Q: The target is a bacterial DUF2155 domain-containing protein: MVHQVISVSFLASVLSACQERTEKPHDKLQPSTSHRTTKEKTVIVPPDVIRRWKAVRIAVIDKTRGTENIYVVPIGATFPVPSSALSITVEAFLPAFTMEGATITTSSNELVNPGAKVRISEHGSTVFQGWLFSKFPNTHAVTNPKYGFSLIGVVPASR

The starting minibinder is: QDELSDEEMMLALAFILAQSGGNEEKFEKILDQVFADEFPDASPEEKEEIRKFFRREFKKYFKDQ

In silico complex, binder last:
């Protein structure tokens, strides 16, 4: 996964594997020990997926209070979580997540391996960015002392 | 360098688990392919730690009842 400079521009290779050159002191004008992420993948969501699925159901576990709440978040939208400083952006949904070389896409429009790419912030600071997979919850992609996040469902578009 | 972020591991894990469909032989084959394709520069020690973690997750999802 690549840091800041987002997956879409990665196909342009502006953040290409020049990483291995270890451009020393001035090269990056970046924090001293920060390393570039080595690879970004392009996410391709077929149009028929966009037409079929409108929202995802995300469970937010508040570890401090011991509560769990489920929110319906429209795909492609930023959703402010009620009574909190959290904001959930669902960037993409794939019903059958798969990887093909440098591409992340879906193998079908059936819910074989549902995955949602999300960005979650608290007070404008990212507390999670990555993929949530409904059939494989509790992977260790993020360790946050205050919150847990799970993809627990998807909402089909009405007709 | 720490290019093996938690997100990269989660992506690889979800892919391997789904593609294997609970078949251990497929899981091991796909795991080897992912190491060749996604983690070619990981140290042997790091690869072994990732393999142990992925095998634990496979067992958790498909073998532990």
């Amino acid at each position: 996964m690549v840091h800041q400079v987002i997956s879409v521009s990665f196909l342009a290779s502006v953040l290409s594997a020049c990483q291995e050159r270890t451009e020393k002191p001035h090269d990056k004008l970046q924090p001293s020990t920060s390393h570039r992420t080595t690879k970004e993948k392009t996410v391709i969501v077929p149009p028929d997926v966009i037409r079929r699925w409108k929202a995802v159901r995300i469970a937010v576990i508040d570890k401090t209070r011991g509560t769990e709440n489920i929110y319906v978040v429209p795909i492609g939208a930023t959703f402010p979580v009620p009574s909190s400083a959290l904001s959930i952006t669902v960037e993409a949904f794939l019903p059958a997540f798969t990887m093909e070389g440098a591409t992340i896409t879906t193998s079908s429009n059936e819910l074989v391996n549902p995955g949602a790419k999300v960005r979650i912030s608290e007070h404008g600071s990212t507390v999670f960015q990555g993929w949530l997979f409904s059939k494989f919850p509790n992977t260790h992609a993020v360790t946050n002392p205050k919150y847990g996040f799970s993809l627990i469902g998807v909402v089909p578009a009405s007709r | 360098q720490d290019e093996l972020s938690d997100e990269e591991m989660m992506l690889a894990l979800a892919f391997i688990l789904a593609q294997s469909g609970g078949n251990e032989e497929k899981f091991e084959k796909i795991l080897d392919q992912v190491f060749a394709d996604e983690f070619p520069d990981a140290s042997p020690e790091e690869k072994e730690e990732i393999r142990k973690f992925f095998r634990r997750e496979f067992k958790k999802y498909f073998k532990d009842q």

A: Every structure and effect on binding here is computed, not measured.

Q: With binder changes E8A and F53I, is binding tightened or loosened?

A: Seemingly neither, as modelled, so both are dropped. Position 8 loses only a faint touch on target T38 and K39, and neither side chain at 53 holds the target.

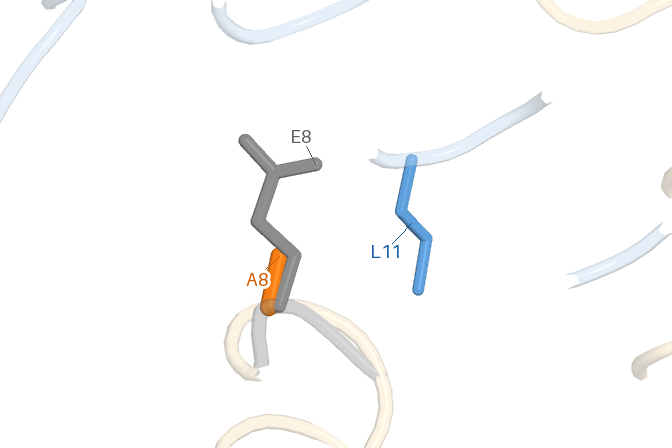
E8A near target L11, old binder overlaid on the new pose, with the old side chain gray, the new orange and the target blue. The close-ups each come from a single predicted structure, whose polar contacts are dashed; the text goes by what most predictions agree on, which may be fewer bonds.

Q: What's the likely effect of Q1N and A18S?

A: No real change is predicted, and neither stays. S18 keeps alanine's contacts with target N113 and F136 and adds a hydrogen bond to N113, without evident benefit. Position 1 remains unengaged.

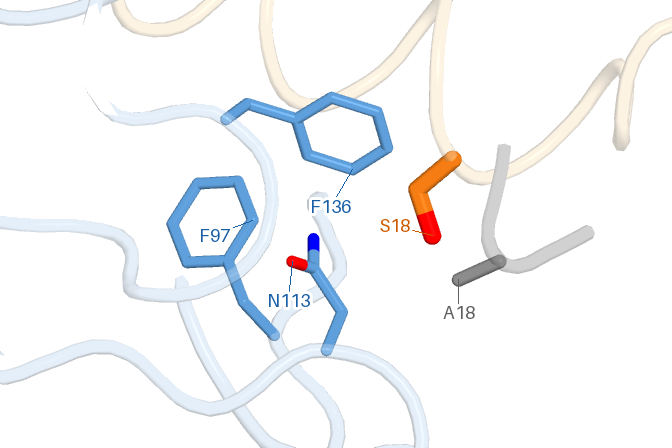
A18S with target F97, N113 and F136.

Q: Would I regret ordering L13M with D37G?

A: Probably; predicted binding gets worse. The contacts don't explain it: position 13 still rests on target T139, and 37 has no lasting partner either way. Glycine may unsettle the binder's second helix.

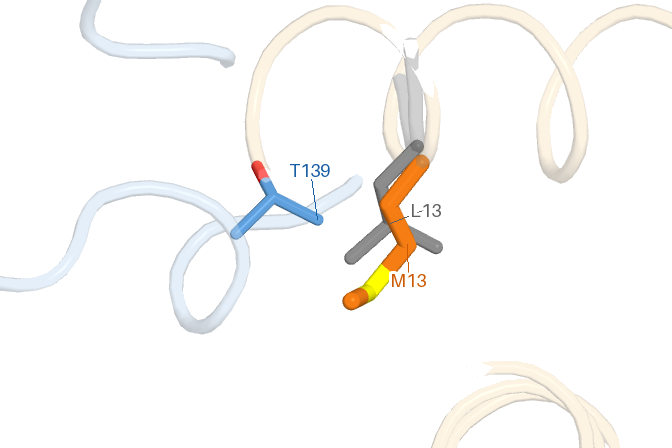
L13M beside target T139.

Q: Are E7L, E8Y and D41Q harmful or helpful?

A: Very harmful, the prediction suggests. Binder E7 lay against target G130, E8 grazed target T38 and K39, and D41 had no partner. The variant cannot be placed reliably, leaving the cause unclear.

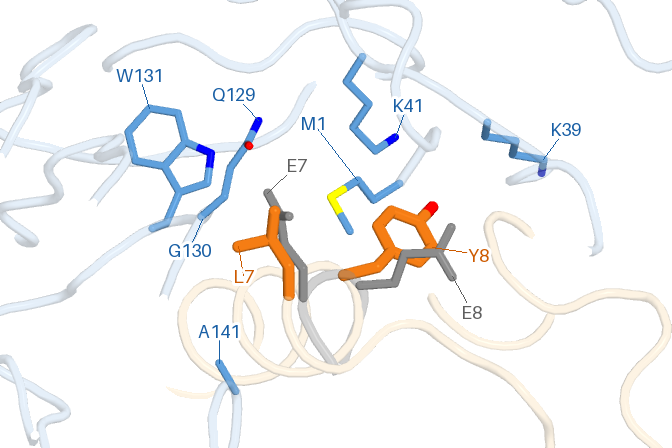
E7L and E8Y overlaid on the earlier pose, near target K39, G130 and W131.

Q: Do E8R and L17M tighten or loosen binding?

A: They loosen it, by the look of the prediction. Binder E8 was peripheral, whereas L17 sat against target F136. Disturbing that hydrophobic contact may matter, but the new pose is too uncertain to tell.

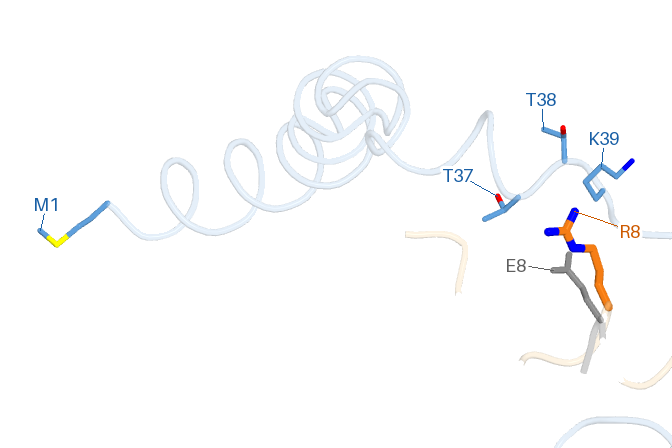
E8R near target T37, T38 and K39.

Q: What should I expect from M10Q and A18F?

A: A predicted gain, making this the best design so far. Both lie in the binder's first helix. Q10 keeps methionine's contact with target T139, adds W131 and H140, and hydrogen-bonds to the W131 backbone. F18 reaches target V112 as well as N113 and F136, plausibly covering surface that alanine left exposed. Either change could be responsible.

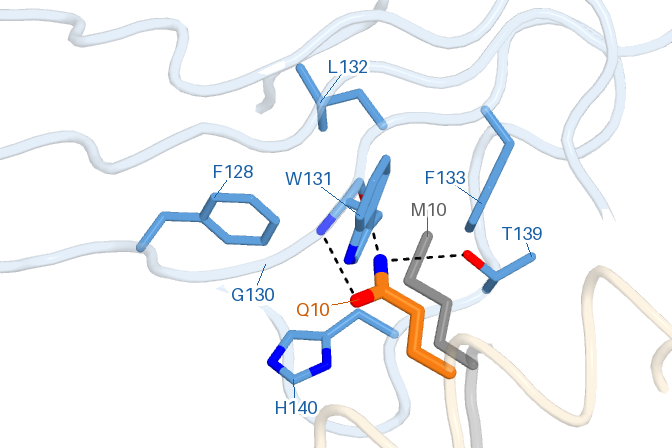
M10Q among target W131, T139 and H140.

Q: Would I regret adding E8F, L11S and L13A?

A: Probably; modelled binding gets far worse. Binder L11 nestled among target F97, M99, I104 and W131, while serine meets only F97 and F133. A13 loses target T139. F8 gains target T38, K41 and M99, apparently too little to offset the lost leucines.

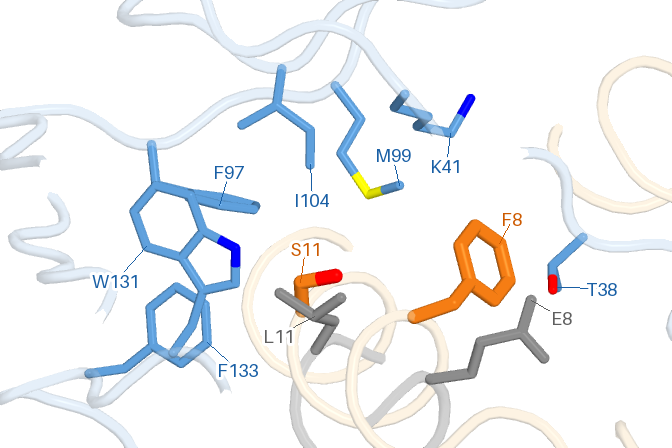
L11S and E8F with target K41, F97, I104 and W131.

Q: Are L11M and F62M harmful or helpful?

A: Decidedly harmful, as computed. M11 keeps most of leucine's partners but loses target M99, and M62 gives up the aromatic contact with target F136. Flexible methionines may fit these surfaces less snugly.

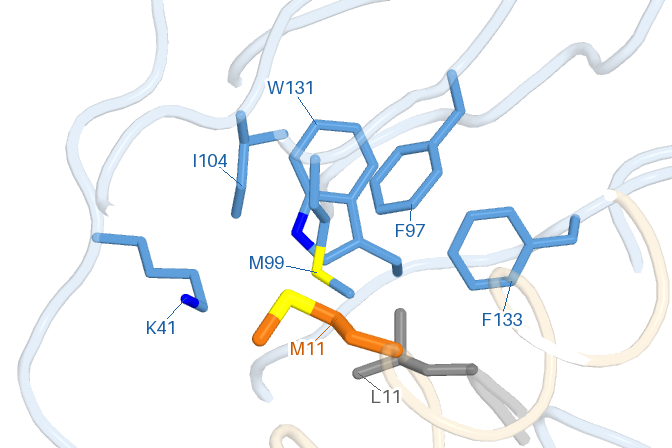
L11M among target F97, M99, I104 and W131.

Q: With E8Q and L11F, is binding tighter or looser?

A: Much looser, in the model. Position 8 stays marginal. F11 adds target T98 and F133, but the binder shifts, losing Q10's bond to target W131 and F62's contact with target F136. The ring may be too bulky.

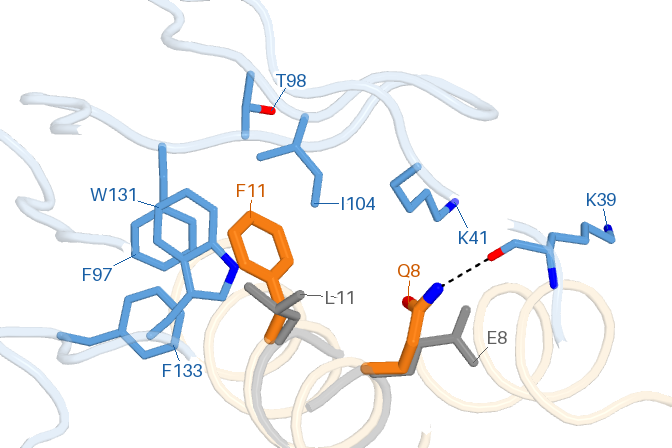
L11F and E8Q near target K39, F97 and W131, old binder overlaid on the new pose.

Q: What's the likely effect of L4Q and Q10T?

A: A gain in predicted binding, and both carry forward. T10 trades the bond to target W131's backbone for one to T139's backbone. Position 4 makes no lasting contact either way, so the shorter polar side chain at 10 seems the likelier cause.

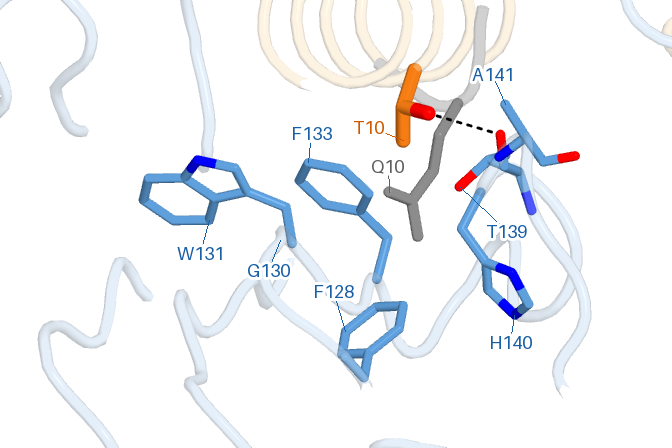
Q10T with target W131, T139 and H140.

Q: Are Q4V and E57L changes I'd regret?

A: No, they improve modelled binding and join the best design so far. V4 now brushes target R36, and L57 brushes target T139 as well as N138. The gain may be indirect: the binder shifts, and its D6 hydrogen-bonds to target H140 and the backbones of A141 and V142.

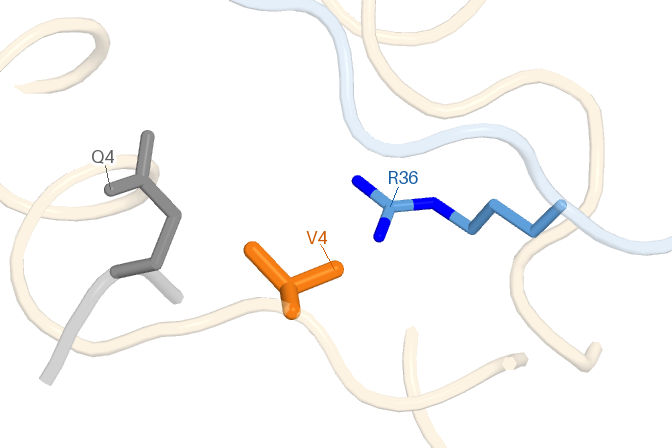
Q4V near target R36, old binder overlaid on the new pose.

Q: Do L11W and L17I harm or help?

A: They greatly harm predicted binding. I17 retains target F136, and W11 adds target K41 and M99, but the binder moves and D6 loses those hydrogen bonds. As with phenylalanine, a large ring at 11 may displace the helix.

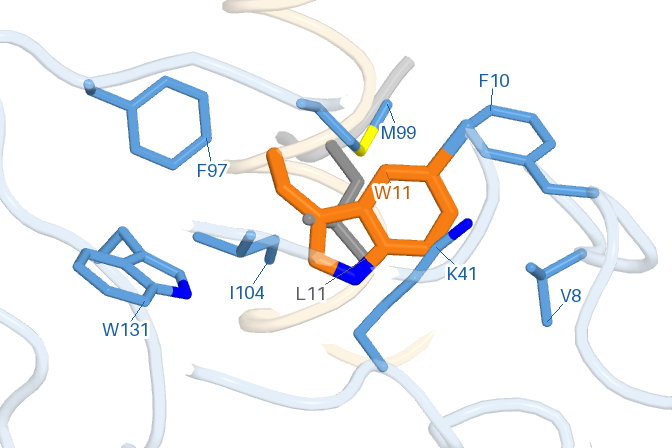
L11W among target K41, F97 and W131, old binder overlaid on the new pose.

Q: Do Q1G and L17A tighten or loosen binding?

A: They loosen it sharply, as modelled, leaving no dependable pose. Binder Q1 only grazed target R36 and tolerated an earlier change, so suspicion falls on removing the leucine that covered target F136.

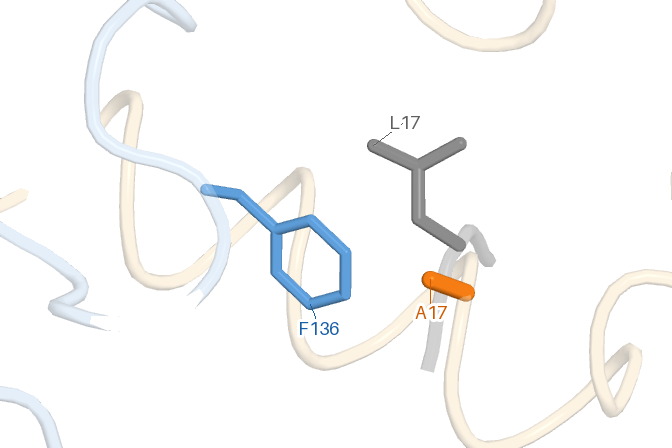
L17A overlaid on the earlier pose, beside target F136.

Q: What's likely with F15Y and E38K?

A: A large predicted loss. Binder E38 formed a salt bridge with target K41, whereas K38 puts two positive charges together, despite bonding to target G101's backbone. Y15 still rests on target M99. Repulsion is a plausible cause, though tyrosine may contribute.

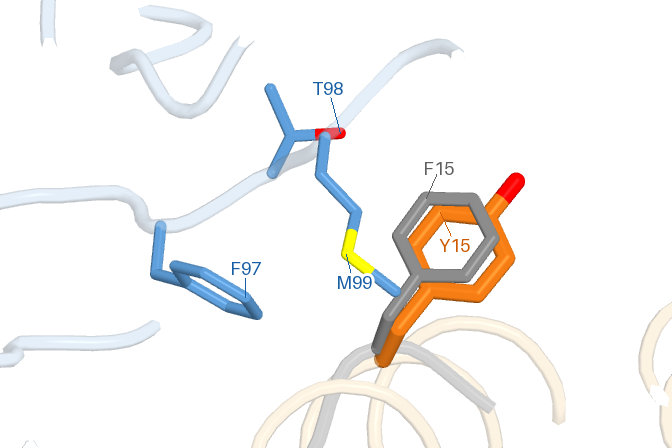
F15Y beside target F97, T98 and M99.

Q: Would I regret ordering D2P, A14N and E46Q?

A: No, computed binding improves, and all three stay. N14 keeps alanine's contacts with target F97 and F133, and its amide adds a hydrogen bond to target N113. P2 loses a faint touch on target R36, and position 46 remains unengaged. The new bond may explain the gain, but no round isolates it.

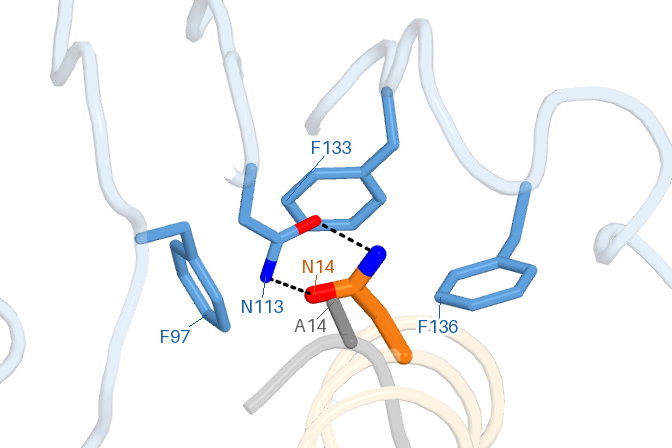
A14N among target F97, N113 and F133.

Q: Are D6M and E38D harmful or helpful?

A: Harmful, going by the prediction. M6 touches target V142 but cannot reproduce aspartate's hydrogen bonds to that loop. D38 keeps its charge yet loses the salt bridge to target K41, presumably because it is too short.

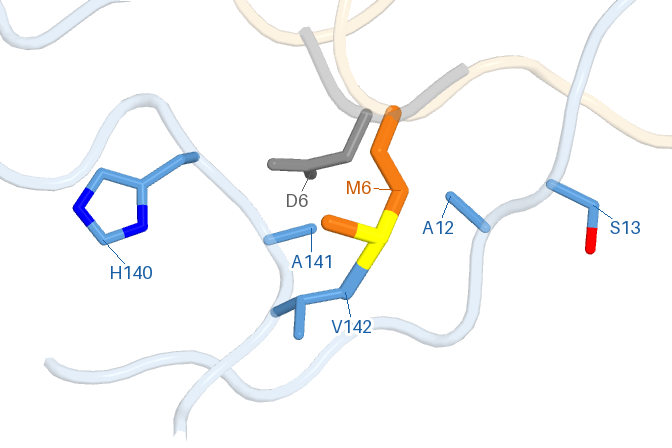
D6M near target H140, A141 and V142.

Q: With M9V and F15W, is binding tightened or loosened?

A: Greatly loosened, as modelled. Position 9 stays marginal. W15 keeps target M99, bonds to its backbone and adds T98, but the shifted binder loses E3's and E8's links to target R36, and L11's contact with target F133. The larger ring may cost more than it gains.

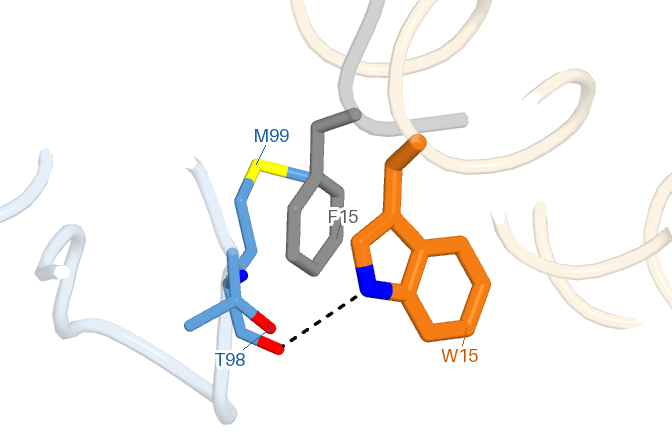
F15W beside target T98 and M99.

Q: What's the likely effect of E7T, F15W and F54I?

A: A large loss in predicted binding, although T7 replaces glancing contacts with a bond to target Q129's backbone and W15 again adds target T98. Position 54 holds no target residue but might affect the binder's fold. Tryptophan, shared with the previous round, is the main suspect.

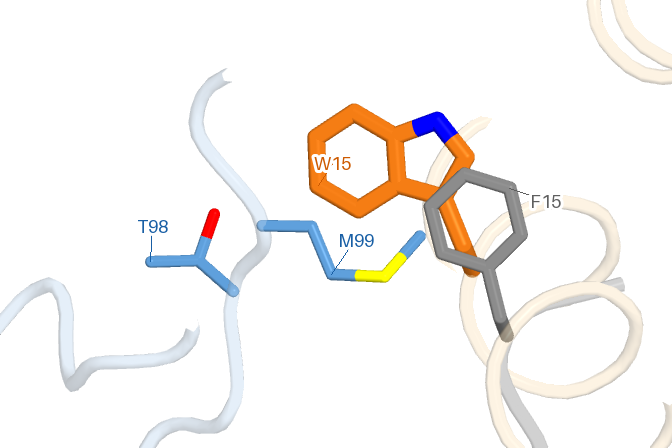
F15W against target T98 and M99.

Q: Which design is best overall?

A: The one carrying D2P, L4V, M10T, A14N, A18F, E46Q and E57L. It has a confidently modelled interface and is predicted to bind far better than the start: QPEVSDEEMTLALNFILFQSGGNEEKFEKILDQVFADEFPDASPEQKEEIRKFFRRLFKKYFKDQ

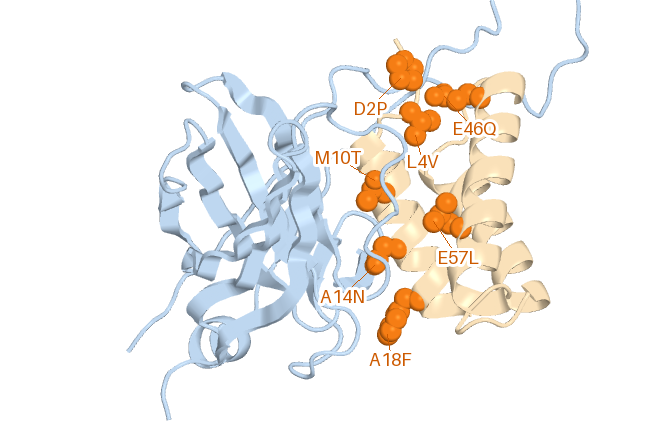
The final complex, target pale blue and binder pale orange, with side chains that differ from the start as orange spheres.

Q: What does this target want from a binder?

A: The predictions favor a first helix with well-fitted hydrophobic side chains: L11 against target F97, I104, W131 and F133, L13 on target T139, F15 on target M99, and L17 and F18 around target F136, joined there by Y61 and F62 from the third helix.

They also favor polar groups of suitable reach: D6 and T10 at the target loop around H140, N14 at target N113, E8 at target R36, and E38 at target K41.

They disfavor replacing L11, enlarging F15, shrinking L17, removing D6's hydrogen bonds, and shortening E38 or reversing its charge. These changes all came alongside others, so individual blame is an inference, best supported by the repeated losses at 11 and 15.